Target, a DUF3224 domain-containing protein from Glaciecola sp.: MNEFTITGWDESTHKEQDNIKLSHASVTQSYVGILEGAAEISYQMVYTDKTKASYIGTERFEGTIDGRVGSVMFVHRGTYANGKVTSNFEVVPDTGTGELKGILGKGKFASGESQSVSYTFDYDL

Starting binder, a nanobody numbered sequentially along its chain: QVQLQESGGGLVQPGGSLRLSCAASGRDSKLKLAGWFRQAPGKGREFVASISLYSDDTDYTDSVKGRFTISRDNAKNTMYLQMNNLKPEDTATYYCARGLTEFLGGVPALYAHWGQGTQVTVSS

Predicted complex (target, then binder):
Amino acid sequence: MNEFTITGWDESTHKEQDNIKLSHASVTQSYVGILEGAAEISYQMVYTDKTKASYIGTERFEGTIDGRVGSVMFVHRGTYANGKVTSNFEVVPDTGTGELKGILGKGKFASGESQSVSYTFDYDL
Amino acid sequence: QVQLQESGGGLVQPGGSLRLSCAASGRDSKLKLAGWFRQAPGKGREFVASISLYSDDTDYTDSVKGRFTISRDNAKNTMYLQMNNLKPEDTATYYCARGLTEFLGGVPALYAHWGQGTQVTVSS
Repeated sequence: MNEFTITGWDESTHKEQDNIKLSHASVTQSYVGILEGAAEISYQMVYTDKTKASYIGTERFEGTIDGRVGSVMFVHRGTYANGKVTSNFEVVPDTGTGELKGILGKGKFASGESQSVSYTFDYDL
Repeated sequence: QVQLQESGGGLVQPGGSLRLSCAASGRDSKLKLAGWFRQAPGKGREFVASISLYSDDTDYTDSVKGRFTISRDNAKNTMYLQMNNLKPEDTATYYCARGLTEFLGGVPALYAHWGQGTQVTVSS
């Protein structure tokens, strides 16, 4: 079962005008499944009318991927609408370390009805 | 650290009203949102309502707009859900929760603390 749990979320507002808010979130999360380990993520968030958001992010994951030990960077793009988050992420080329050197891949997740979030990740080594 | 306890559930006829309360023990400045979710048997947790602990801005799922009102009393560290014009579809276990973000109230993964739940049953 491929899931992550958000373990920290520290967000500060840079600017808010006309019901548009720009903020930065520093996030930590923990993975089980294909990814096993922990990550630190930086999101730039744009909220509109307090009910929708669009965001991009960078993530530093450290742990194992299918048992291979190392670290890797991801970039994220996602949205929040109708009470749900959907996101795509992919490996930043040339950021794999250790046994993850040379890794490429893409994944996605969507918020569900539980405290953990299911994800997919397809990779090449 | 923060513990949440719901109360106020019960059995009510269609069209009736109930008021749920959620008392919190302790405070944590990282928590920015209070929310209510509900779970019917065989289903996942459905977002009901949220309130910002900073601005008192509220959000509601469409099926409860105009019927439910979320509010809070900061001095008592308690939030409330006033449920009016109840329908059989509102039957569920209701959970209160505290979230890490001021918005994004529909995402269970962003709530760090949850209560044990209180049963609301709407039947004729």

The target site combines strands carrying the aromatics W9, Y47 and Y80 with loops carrying K50 and S111 to Q115. The binder meets it mainly through its CDR3 loop. All structures and binding changes here are computed, not measured. Each trial modifies the baseline, the best design so far.

## Trial 1

Q: Binder P108 rests against target E113. What does P108I do to binding?

A: Predicted binding is essentially unchanged, so the swap is dropped. Isoleucine also reaches target S114 and Q115, and its backbone hydrogen-bonds to Q115, but added contact need not bring a gain.

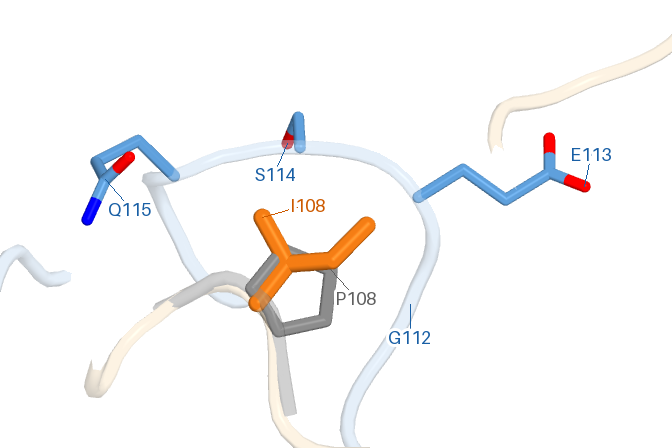
P108I near target G112 to Q115, with the old side chain gray, the new orange and the target blue. Throughout, dashed lines are the polar contacts of just the one model drawn; the discussion ignores those that don't recur across predictions.

## Trial 2

Q: Binder K32, in CDR1, hydrogen-bonds to the target's E11 backbone. What does K32I do to the interaction?

A: It loosens it sharply in the model. Isoleucine finds no lasting partner, and binder E102 loses its salt bridge to target K21. Lysine's long, polar reach probably matters here.

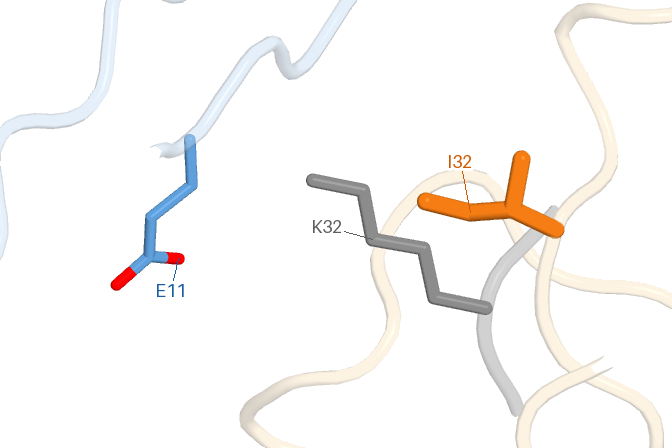
K32I beside target E11.

## Trial 3

Q: Binder G106 makes a backbone hydrogen bond to target Y80, and P108 touches target E113. Does G106Q/P108I enhance affinity?

A: Yes, predicted affinity rises, and this becomes the baseline. I108 contacts target E113 and S114, Q106 only brushes the target, and binder K32 gains a salt bridge to target D10. Since P108I alone was neutral, G106Q seems to contribute, perhaps by reshaping the loop together with it.

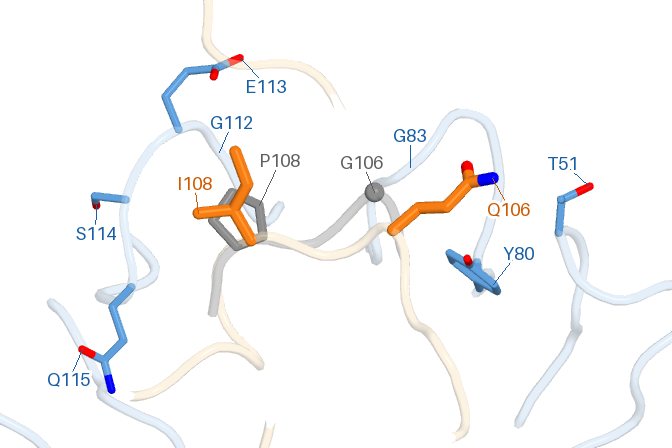
G106Q/P108I with target T51, Y80, G83 and G112 to Q115.

## Trial 4

Q: Binder T101 lies against target W9, while A109 skims target I6, S111 and Q115. Say we make T101L/A109F: gain, loss or no real change?

A: A large predicted loss. L101 keeps that contact and F109 presses against target I6, V85, S111, Q115 and V117, but binder K32 loses its salt bridge. The added bulk may displace the loop, though either swap could be responsible.

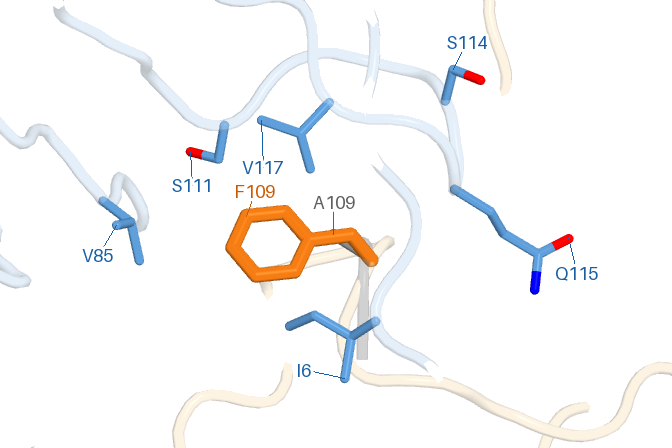
A109F with target I6, V85, S111, Q115 and V117.

## Trial 5

Q: Binder L104 nestles among target W9, M45, Y47 and Y80, and A112 grazes target Q115. How would you describe the impact of L104V/A112G?

A: Negative, by prediction. V104 retains only the two tyrosines, and G112 has no consistent contact. Valine may be too short for this hydrophobic patch, but the glycine could also cost something.

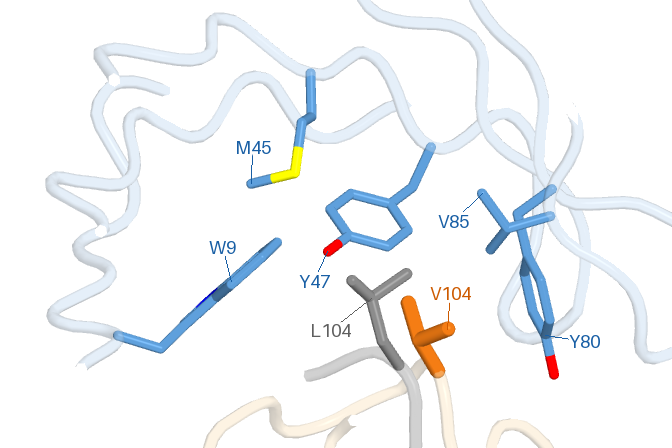
L104V with target W9, M45, Y47, Y80 and V85.

## Trial 6

Q: Binder D59, in CDR2, lightly touches target K50. Which binds more strongly, D59A or the baseline?

A: The baseline, the model predicts. Alanine loses that contact. Even without a close salt bridge, a negative charge probably helps near the lysine.

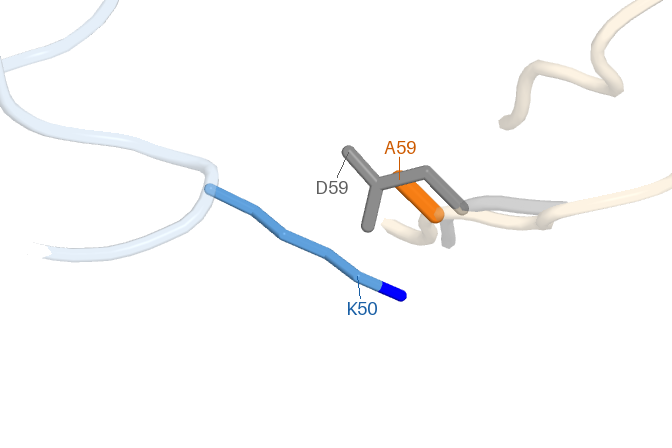
D59A beside target K50.

## Trial 7

Q: Binder L104 contacts target W9, M45, Y47 and Y80, and G105 just reaches Y80. What does L104F/G105S do to binding?

A: It impairs predicted binding. F104 adds target A53 and V85, and the S105 backbone hydrogen-bonds to target Y80, yet binder K32 loses its salt bridge. The loop may shift to accommodate the ring, though neither swap is tested alone.

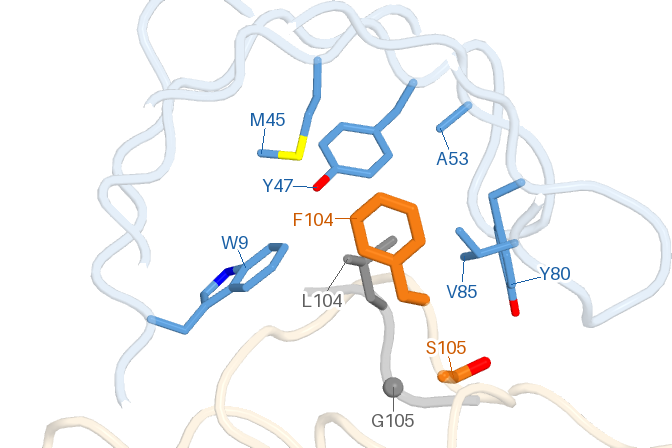
L104F/G105S with target W9, M45, Y47, A53, Y80 and V85.

## Trial 8

Q: Binder V107 sits against target Y80, K84 and V85. What does V107I do to the interaction?

A: The modelled interaction loosens. Isoleucine adds target S111, but binder L104 leaves target M45 and binder K32 again loses its salt bridge. Space at 107 seems limited.

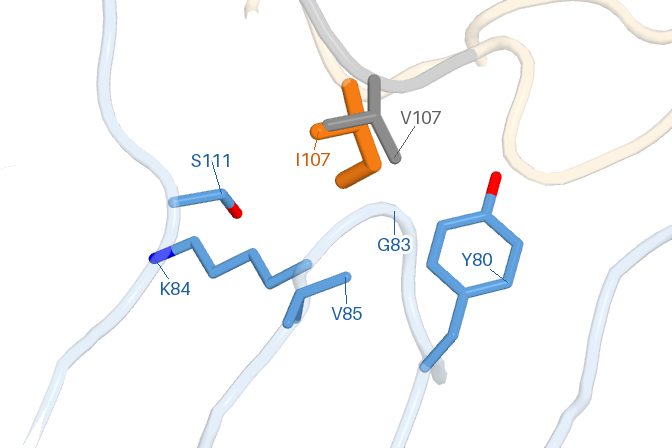
V107I with target Y80, G83, K84, V85 and S111.

## Trial 9

Q: Binder F103 leans on target E11 and Y47. Does F103I enhance affinity?

A: No, predicted affinity falls steeply. Isoleucine keeps Y47 and trades E11 for target K21 and K50, while binder L104 and V107 each lose a contact. Branching next to the backbone may disturb this stretch of loop.

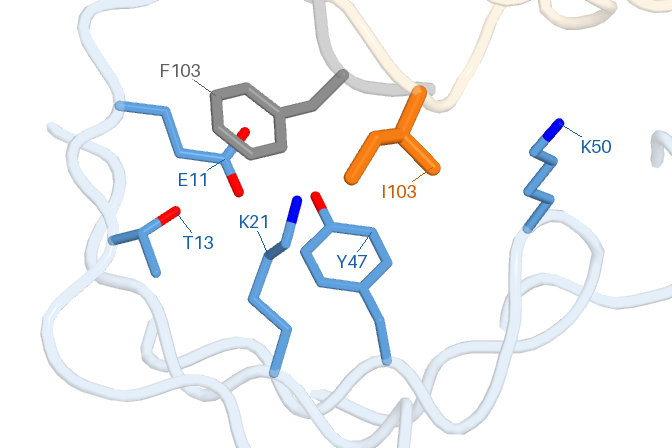
F103I with target E11, T13, K21, Y47 and K50.

## Trial 10

Q: Binder T101 touches target W9, and V107 touches target Y80, K84 and V85. Is T101S/V107A a gain, a loss or no real change?

A: A predicted gain, and both swaps join the baseline. S101 still meets W9, while A107 keeps only Y80. Smaller side chains may let the loop settle, consistent with V107I, although we cannot divide the credit.

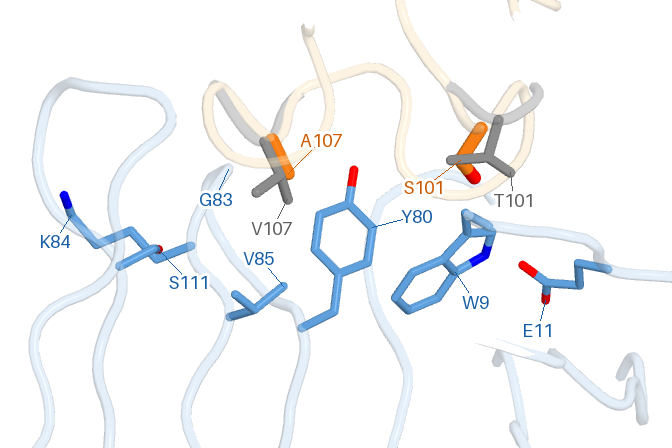
T101S/V107A with target W9, E11, Y80, K84 and V85.

## Trial 11

Q: Binder L104 lies among target W9, Y47 and Y80, and Y111 brushes target Q115. What is the impact of L104N/Y111N?

A: Strongly negative in the prediction. The model can no longer place the binder reliably, so we cannot read new contacts. A polar amide plausibly suits the aromatic patch poorly, but losing Y111 may also unsettle the loop.

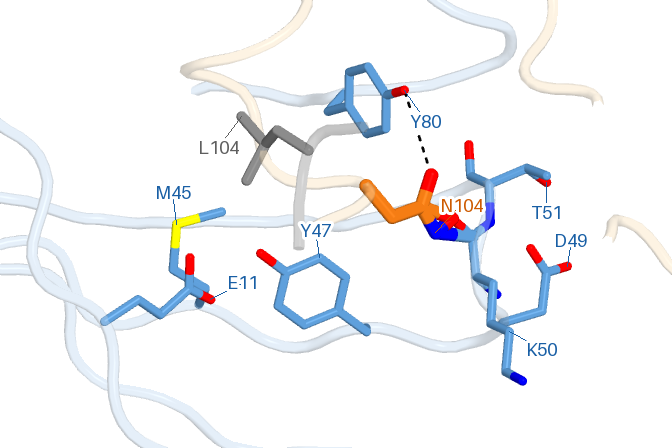
L104N with target E11, M45, Y47, K50 and Y80.

## Trial 12

Q: Binder F103 now contacts target E11, K21 and Y47. How does F103E rank against the baseline?

A: They look equivalent in predicted strength, so phenylalanine stays. Glutamate still meets target E11 and Y47, despite sharing E11's charge. The contacts do not explain this tolerance, but a ring appears unnecessary. Like phenylalanine, glutamate lacks isoleucine's early branch.

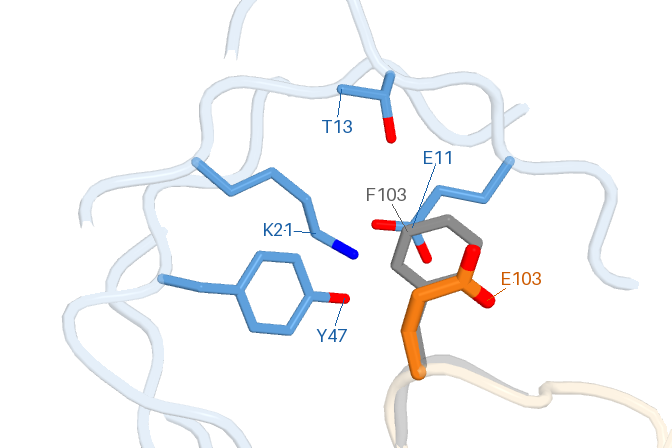
F103E with target E11, T13, K21 and Y47.

## Trial 13

Q: Binder G105 makes only glancing contact with target Y80. What does G105Y do to binding?

A: It enhances predicted binding and enters the baseline. Tyrosine lies against target K50, which gains a salt bridge with binder D59. The backbone of binder framework residue R45 also hydrogen-bonds to target E113. The ring may steady K50 by supporting its hydrocarbon stem.

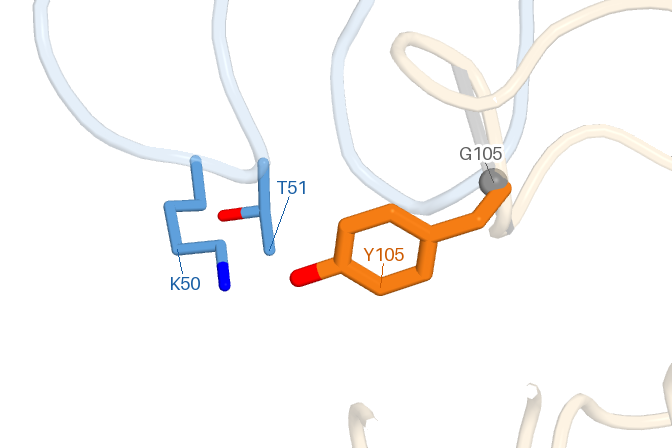
G105Y beside target K50 and T51.

## Trial 14

Q: Binder K32 pairs with target D10 and hydrogen-bonds to the target's W9 backbone, while A107 touches target Y80. What does K32H/A107D do to the interaction?

A: It is predicted to loosen. H32 merely grazes W9, while D107 hydrogen-bonds to target S111 and the V85 backbone. These bonds may not repay the lost lysine contacts, or aspartate may itself fit poorly.

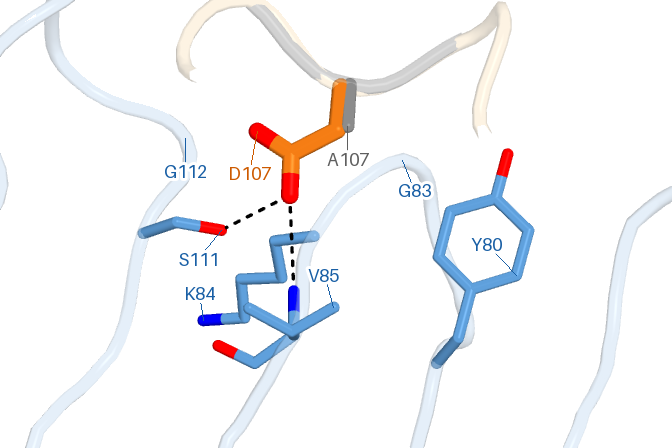
A107D with target Y80, G83, V85 and S111.

## Trial 15

Q: Binder F103 contacts target E11, K21 and Y47, and L104 contacts target W9, Y47 and Y80. Does F103Y/L104Y enhance affinity?

A: No, computed affinity is greatly diminished. All those contacts persist and Y104 adds target V85, so they offer no explanation. Crowding or a buried hydroxyl is possible.

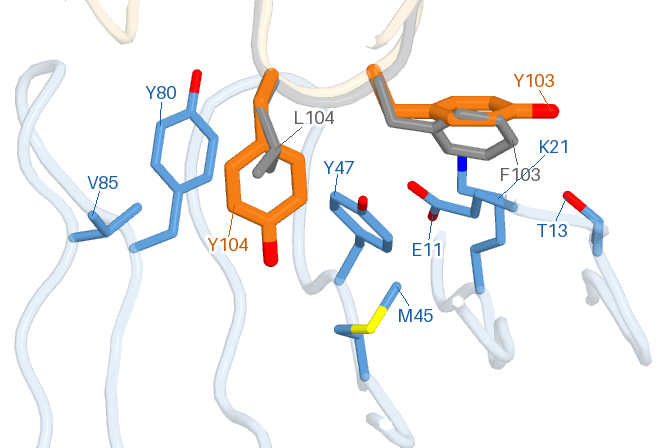
F103Y/L104Y with target W9, E11, K21, Y47, Y80 and V85.

## Trial 16

Q: Binder S101 touches target W9, and I108 touches target E113 and S114. Suppose we make S101P/I108V: gain, loss or neither?

A: A predicted loss. P101 stays on W9, V108 loses E113, and binder K32 loses its hydrogen bond to the W9 backbone. Proline's rigidity or valine's shorter reach could be the cause.

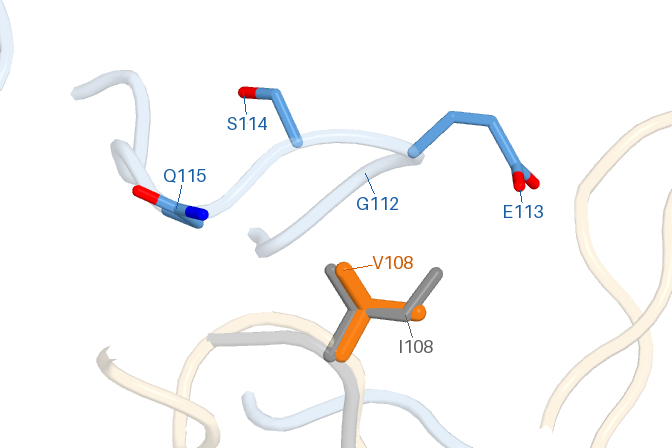
I108V beside target G112 to Q115.

## Trial 17

Q: Binder L100 rests on target I6 and T7, and A109 skims target I6, S111, S114, Q115 and V117. What is the impact of L100V/A109G?

A: Strongly negative, according to the model. V100 contacts target W9 instead, and G109 only brushes S114 and Q115. Lost hydrophobic cover around I6, or a floppier loop, may explain it.

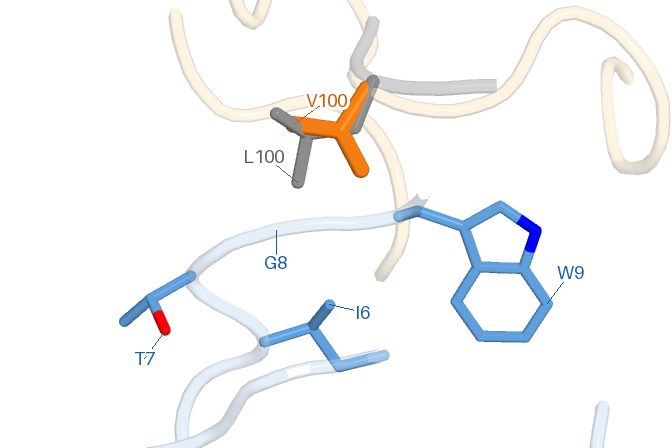
L100V beside target I6 to W9.

## The final design

The overall best comes from trial 13 and carries T101S/G105Y/G106Q/V107A/P108I. It is predicted to bind far better than the start, with a confidently modelled interface.

Final sequence: QVQLQESGGGLVQPGGSLRLSCAASGRDSKLKLAGWFRQAPGKGREFVASISLYSDDTDYTDSVKGRFTISRDNAKNTMYLQMNNLKPEDTATYYCARGLSEFLYQAIALYAHWGQGTQVTVSS

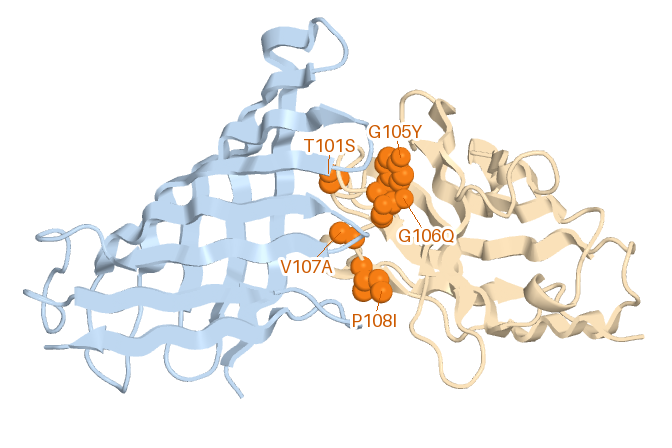
The final complex, with the target pale blue, the binder pale orange and side chains that differ from the start as orange spheres.

## What this target wants

The predictions favor a hydrophobic CDR3 core: binder L104 among target W9, Y47 and Y80, with L100 and L110 covering target I6. Every variant replacing L104 fares worse, although each carries a second swap.

Around that core, they favor complementary charges, with binder K32 facing target D10, and binder D59 facing target K50 alongside the ring of binder Y105. Binder Q106 and I108 help as a pair, as do the small S101 and A107. Position 103 accepts phenylalanine or glutamate.

They disfavor isoleucine at binder positions 32, 103 and 107 and removing the charge at 59. Paired swaps also suggest keeping alanine at 109. Extra bulk pays beside target K50, but elsewhere it often adds contacts while predicted binding falls.